Researcher: The target is a carrier domain-containing protein from a Myxococcales bacterium, possibly just one domain of it: MNELDKVALEALAARVAREPSALVPEQRLEEDLRLGSKGLFLLALEVGDALGRVMTFDALATIRTVGDFMALVRSAPTDDEAFQGEPVPSLVPSFVAASSG

The starting binder is a 125-residue nanobody: QVQLVESGGGSVQAGGSLRLSCAASGKTFSIGVVGWFRQAPGKEREGVAALWTPLDVTYYADSVKGRFTVSLDNAKNTVYLQMNSLKPEDTALYYCAADESPGAISRRAELFDYWGQGTQVTVSA

The predicted pose of the binder on its target:
């Protein structure tokens, strides 16, 4: 399991209160793990920040399972690819996600 | 031709409240993110709050959490920043910024395609 998969799986496991080893690709995010749209959005934001990758709302709307989420993370472009390498001013905003959603 | 126009800035004593508005023209707020940023004299611009639509997901900088609230009025195509319990350190030029597409999920300033001109907030001791 590569580093990208590890980061994504650990973040998902933490958010659904499971051990990473208990997650299998076929589990349905909402029906089996009770991860709704808001939780999934927050997960994507957290994982994208950690990996320097950018997922989209449209792509997130198409996934249903743990395996789908892992595939989305693997295919997401890096920040450089998404922003076409434009130089960024020195400031990167820091936001704190609300834990209760 | 998207334009963002901030309003509602001004001077207030510490402990007071202000409500900033960001009205968009040329495009409606839709799937994407609207962010509020601020820059105090001699400091770097920092993110204050963000709202991801249509899920109504919000985030706040630690320095304003519990005091500031971001919201959207779709009918008026306007985003608000309600600022309560203001402190002198909140004094800054406040900008709204928006990402119109492709609905990217990120908190980075590089995402924001459109920026307003800013509205000044001054909080006196």
């Amino acid at each position: 399991m590569n580093e990208l998969d590890k980061v994504a799986l650990e973040a998902l496991a933490a958010r659904v209160a499971r051990e990473p080893s208990a997650l299998v690709p076929e589990q349905r995010l909402e029906e089996d793990l009770r991860l709704g749209s808001k939780g999934l959005f927050l997960l994507a934001l957290e994982v994208g920040d950690a990996l320097g990758r950018v997922m989209t709302f449209d792509a997130l709307a198409t996934i249903r399972t743990v395996g789908d989420f892992m595939a989305l993370v693997r295919s997401a472009p890096t920040d450089d690819e998404a922003f076409q390498g434009e130089p960024v001013p020195s400031l990167v905003p820091s936001f704190v996600a609300a834990s209760s959603g | 031709q998207v334009q963002l126009v901030e309003s509602g800035g001004g001077s207030v004593q510490a402990g007071g409240s202000l409500r900033l508005s960001c009205a968009a023209s040329g495009k409606t707020f839709s799937i994407g993110v609207v962010g509020w940023f601020r820059q105090a004299p001699g400091k770097e611009r920092e993110g204050v709050a963000a709202l991801w639509t249509p899920l109504d997901v919000t985030y706040y900088a630690d320095s304003v959490k519990g005091r500031f609230t971001v919201s959207l009025d779709n009918a008026k195509n306007t985003v608000y920043l309600q600022m309560n319990s203001l402190k002198p350190e909140d004094t800054a030029l406040y900008y709204c910024a928006a990402d119109e597409s492709p609905g990217a999920i990120s908190r980075r300033a590089e995402l924001f395609d459109y920026w307003g001109q800013g509205t000044q907030v001054t909080v006196s001791a």

Where do they meet?

Modeller: The site centres on the target's helical Phe41, Leu45 and Phe57, with Asp49, Asp79 and Phe83 also involved. The nanobody engages it through CDR2 and CDR3. Numbering is sequential along each chain, with no antibody scheme. All structures and binding outcomes here are computed, not measured.

Researcher: The first trial is G103T in CDR3, where the binder's Gly103 forms a backbone hydrogen bond with target Phe57. Does it give the target a stronger partner?

Modeller: Yes, a far stronger one is predicted, and it becomes the reference, the design that substitutions are built on and compared with. Thr103 keeps the bond, while the pose shifts and binder Leu55 leaves target Ser37 and Phe57. Threonine may stiffen the loop, though the contacts alone don't explain the gain.

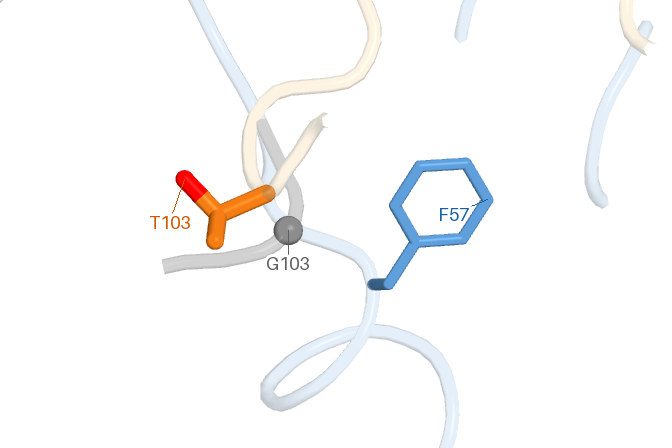
G103T beside target Phe57, with the old side chain gray, the new one orange and target residues blue. Throughout, dashed lines are the polar contacts of just the one model drawn; a bond that most other predictions lack is treated as absent in the text.

Researcher: In CDR3, Ala104 grazes target residues Val54 to Phe57, and Ser106 grazes target Leu45 and Phe83. Is A104S+S106A worth pursuing?

Modeller: No, it is predicted to bind far worse. The complex has no reliable arrangement, so there are no new contacts to read, and neither substitution can be singled out.

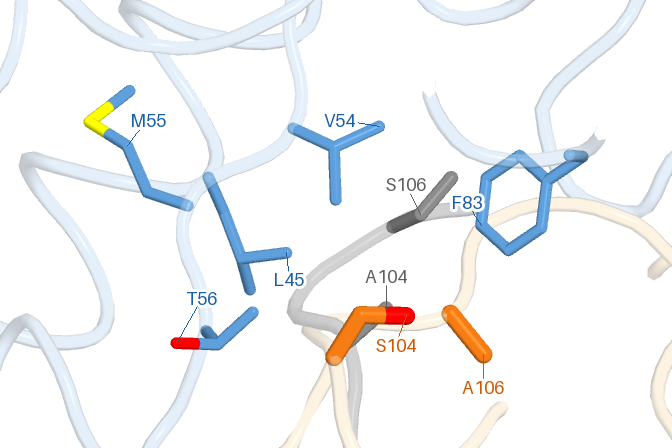
A104S+S106A with target Leu45, Val54, Met55, Thr56 and Phe83.

Researcher: Trp52 in CDR2 rests on target Phe41 and Leu45. Is W52Y beneficial, detrimental or neutral?

Modeller: Neutral in the prediction, so tryptophan stays. Tyrosine covers the same pair, and binder Ser106 gains contact with target Phe83. Either aromatic side chain seems to suit this hydrophobic patch.

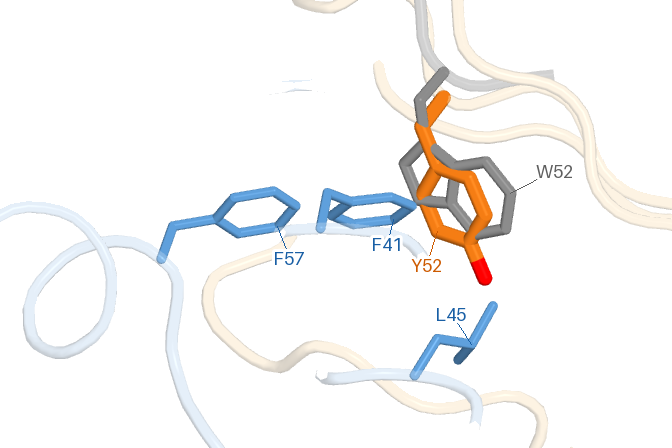
W52Y with target Phe41, Leu45 and Phe57.

Researcher: Glu110 in CDR3 lies against target Phe83 and Val88. Does E110R make the binder stickier?

Modeller: No, it is expected to be far less sticky, and its placement becomes uncertain. Reversing the charge and lengthening the side chain may upset the fit there.

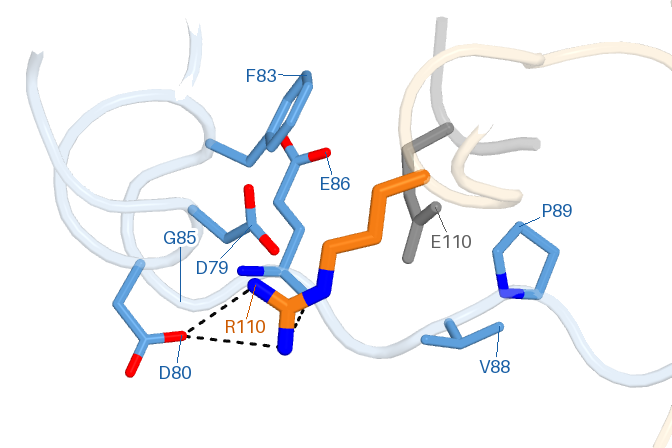
E110R with target residues including Phe83, Glu86 and Val88.

Researcher: Val57 in CDR2 touches target Lys38, Phe41 and Leu42. Is the binder improved by V57A?

Modeller: It appears so: predicted binding improves, and V57A joins the reference. Of those target contacts, alanine keeps only Phe41 in this model. A smaller side chain might let the loop settle more comfortably against the helix.

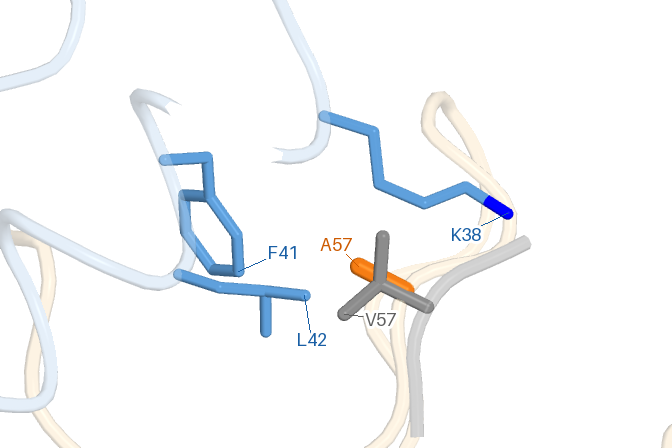
V57A with target Lys38, Phe41 and Leu42.

Researcher: In this reference, binder Glu110 still meets target Phe83 and Val88. Does E110R make a stronger partner here?

Modeller: No, a far weaker one is predicted. Arg110 forms a salt bridge with target Asp80 and keeps Phe83, but loses Val88. Binder Arg107 gains packing against target Asp49, while binder Arg108 comes off Phe83. The new salt bridge apparently cannot make up for what is disturbed.

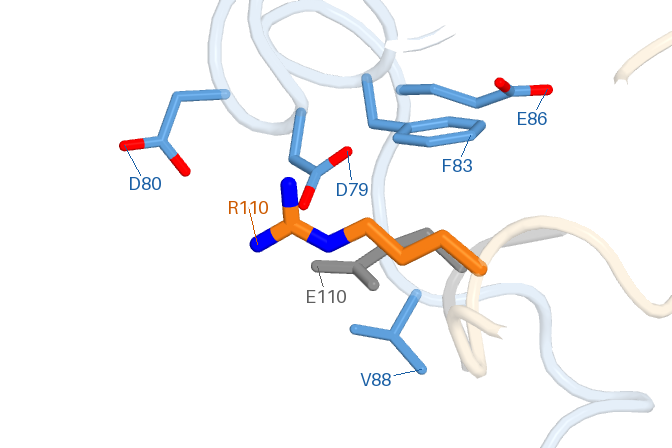
E110R with target Asp79, Asp80, Phe83, Glu86 and Val88.

Researcher: Binder Ala104 only brushes the target from Val54 to Phe57. Is A104Y worth pursuing?

Modeller: Not for binding, which is predicted to be about unchanged, so alanine stays. Tyrosine reaches target Val54, Thr56, Ala82 and Phe83. There seems to be room for a ring, but little reward for filling it.

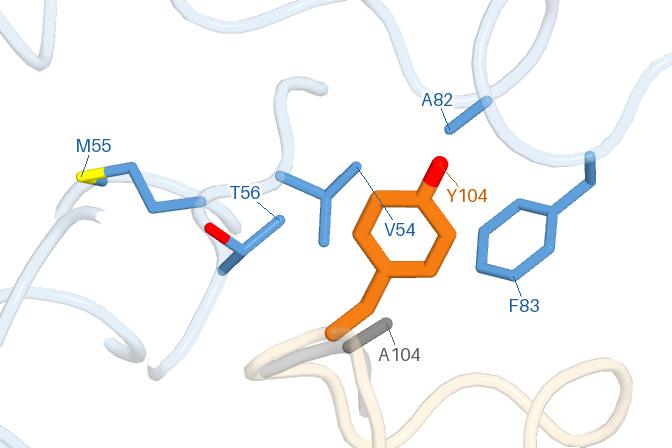
A104Y with target Val54, Met55, Thr56, Ala82 and Phe83.

Researcher: E110G removes the binder side chain lying on target Phe83 and Val88. Beneficial, detrimental or neutral?

Modeller: Strongly detrimental, as computed, with no dependable pose. Since both glycine and arginine do badly, added positive charge cannot be the whole explanation. Glutamate's own shape or charge probably contributes.

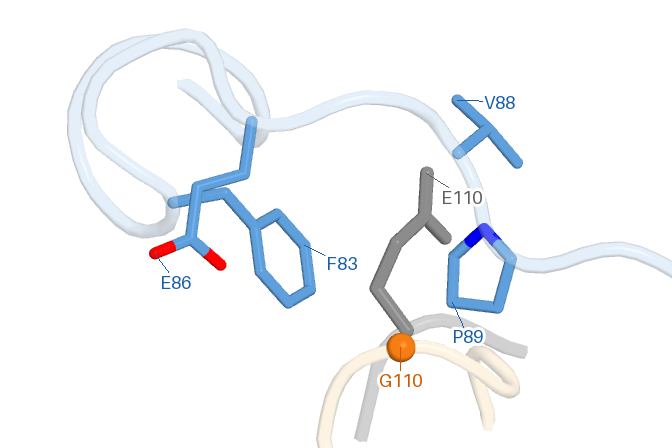
E110G with target Phe83, Glu86, Val88 and Pro89.

Researcher: Thr58 in CDR2 skims target Leu42, and Ser106 in CDR3 skims target Leu45 and Phe83. Does T58W+S106G make the binder stickier?

Modeller: No, it is modelled as far less sticky. Trp58 merely grazes target Lys38 and Leu42, and Gly106 only Leu45, although binder Leu111 gains target Phe83. Glycine could loosen CDR3, or tryptophan could fit poorly in CDR2; this pair doesn't separate the two.

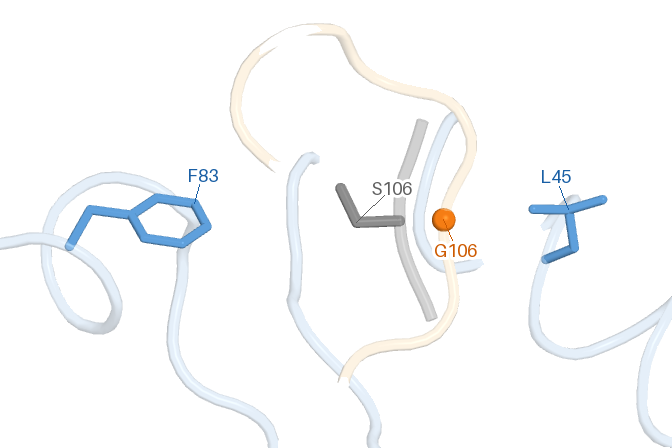
S106G with target Leu45 and Phe83.

Researcher: Arg107 in CDR3 leans on target Leu45 and forms a salt bridge with Asp49. Is the binder improved by R107E?

Modeller: It appears not; predicted binding worsens greatly. Glutamate puts a negative charge close to target Asp49, probably turning attraction into repulsion.

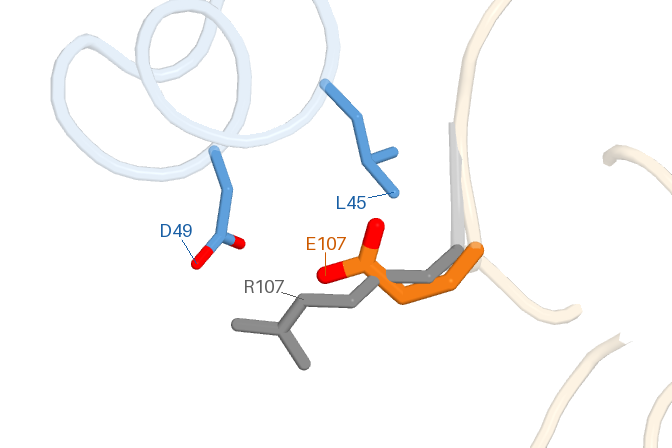
R107E with target Leu45 and Asp49.

Researcher: In CDR2, Leu55 contacts target Phe41, and Tyr59 contacts target Leu45. Does L55T+Y59L give a stronger partner than the reference?

Modeller: No, the prediction is a far weaker one, with no trustworthy placement. Both side chains shrink, which may uncover the target's hydrophobic helix face, but their separate effects are unknown.

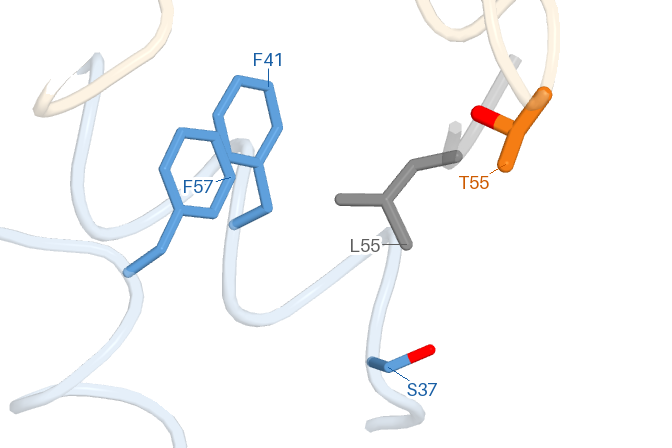
L55T, with the variant laid onto the earlier design's pose, beside target Ser37, Phe41 and Phe57.

Researcher: Gly32 in CDR1 has no consistent target contact, and binder Leu55 touches only target Phe41. Is G32F+L55Y worth pursuing?

Modeller: Yes, it is predicted to bind better, and both substitutions enter the reference. Phe32 meets target Phe57, while Tyr55 spreads across target Ser37, Lys38, Phe41 and Phe57. The rings plausibly cover the target's aromatic patch more fully, though neither can be credited alone.

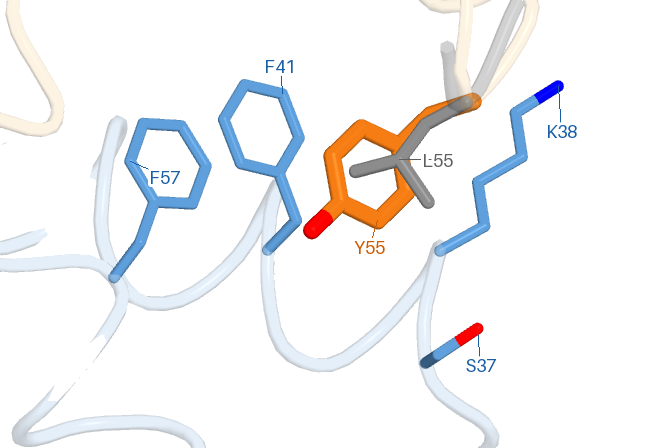
L55Y with target Ser37, Lys38, Phe41 and Phe57.

Researcher: Binder Arg107 pairs with target Asp49, and binder Glu110 rests on target Phe83 and Val88. Which label fits R107F+E110R: beneficial, detrimental or neutral?

Modeller: Detrimental, by prediction. Phe107 loses the salt bridge and hardly reaches target Leu45. Arg110 retains only target Phe83, which binder Ser106 leaves. Binder Tyr59 gains target Leu45, Glu46 and a hydrogen bond to Asp49, perhaps partly compensating.

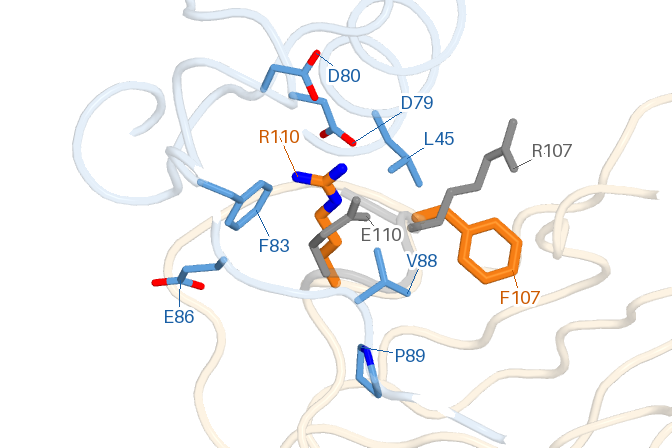
R107F+E110R with target residues including Leu45, Phe83 and Val88.

Researcher: Ile105 in CDR3 sits among target Phe41, Ala44, Leu45, Met55, Thr56, Phe57 and Leu60, with a backbone hydrogen bond to Met55. Does I105F make the binder stickier?

Modeller: No, it is predicted to be far less sticky, and no convincing pose emerges. The pocket probably fits branched isoleucine too closely to accept a larger, rigid ring.

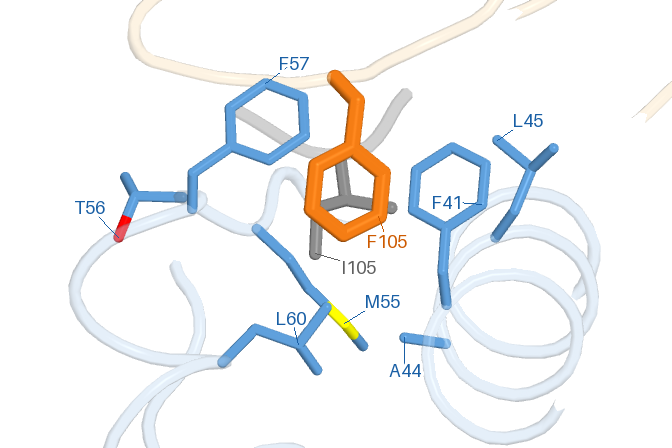
I105F with target Phe41, Ala44, Leu45, Met55, Thr56, Phe57 and Leu60.

Researcher: With Phe32 and Tyr55 in the binder, its Glu110 still contacts target Phe83 and Val88. Is this reference improved by E110R alone?

Modeller: It appears not; computed binding worsens. Arginine keeps target Phe83 but loses Val88, and binder Ser106 comes away from Phe83. The same losses accompany R107F+E110R, so E110R could account for much of that result.

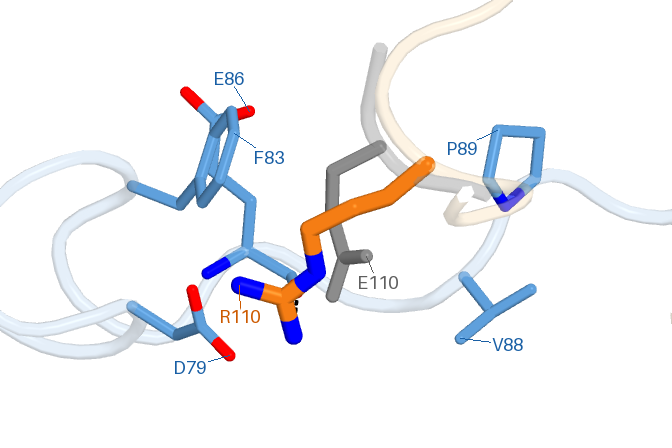
E110R with target Asp79, Phe83, Glu86, Val88 and Pro89.

Researcher: Asp56 in CDR2 hydrogen-bonds through its backbone to target Lys38. Does D56P give the target a stronger partner?

Modeller: No, an equivalent one is predicted, so aspartate stays. Proline preserves the bond, although binder Tyr55 loses target Phe57. The backbone seems to matter more here than the acidic side chain.

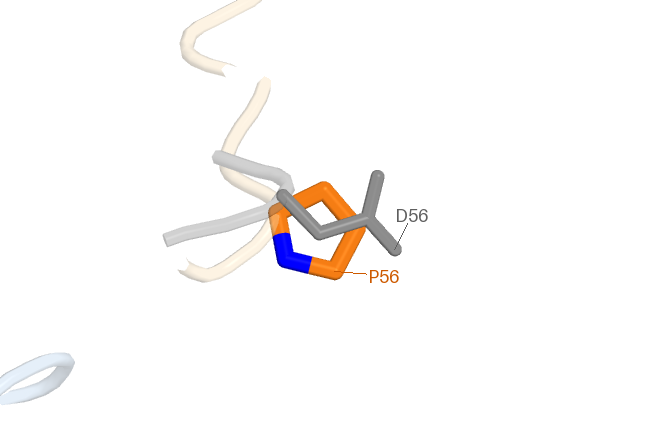
D56P, with no target residue near enough to be drawn.

Researcher: Binder Ala104 lightly touches target Val54 to Phe57 and Phe83, while binder Glu110 lies on target Phe83 and Val88. Is A104V+E110R worth pursuing?

Modeller: No, it is expected to bind far worse. Val104 meets target Val54, and Arg110 keeps target Phe83 and hydrogen-bonds to the Glu86 backbone, but loses Val88. Binder Ile105 loses target Ala44, and binder Ser106 loses Phe83. The drop exceeds that of E110R alone on this reference, so valine may add harm by nudging its neighbour Ile105.

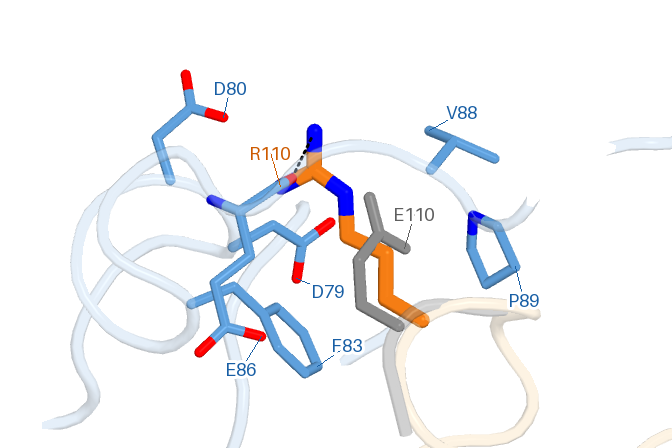
E110R with target residues including Phe83, Glu86 and Val88.

Researcher: Which design comes out best overall?

Modeller: The one carrying G32F+L55Y+V57A+G103T: QVQLVESGGGSVQAGGSLRLSCAASGKTFSIFVVGWFRQAPGKEREGVAALWTPYDATYYADSVKGRFTVSLDNAKNTVYLQMNSLKPEDTALYYCAADESPTAISRRAELFDYWGQGTQVTVSA

It is predicted to bind far better than the start, with a confidently modelled interface. Here binder Ala57 touches target Lys38 and Leu42 as well as Phe41. The framework also takes part: its Arg45, Tyr95 and Trp115 meet target Leu91, and Trp115 also meets target Pro89.

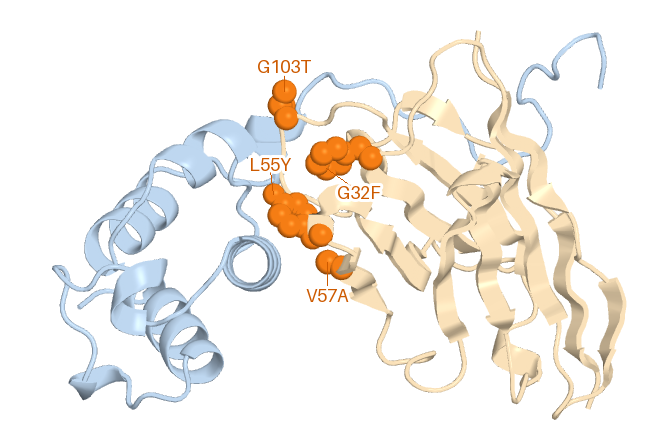
The final complex, with the target pale blue, the binder pale orange and side chains that differ from the start as orange spheres.

Researcher: What does this target want from a binder?

Modeller: The predictions favor isoleucine at binder position 105 in the hydrophobic pocket, threonine at 103, and backbone bonds from those two to target Met55 and Phe57. Around target Phe41, Leu45 and Phe57 they favor binder aromatics: tryptophan or tyrosine at 52, and Phe32 with Tyr55, supported only as a pair, alongside a small alanine at 57.

They also favor keeping binder Arg107 opposite target Asp49 and binder Glu110 against target Phe83 and Val88. Binder Arg108 pairs with target Asp79, though no substitution tests it. In the binder, they argue against phenylalanine at 105, a negative charge at 107, and arginine or glycine at 110. Replacing Ser106 or shrinking positions 55 and 59 looks risky, on the evidence of paired substitutions only. Extra contacts, as with tyrosine at 104, do not by themselves improve predicted binding.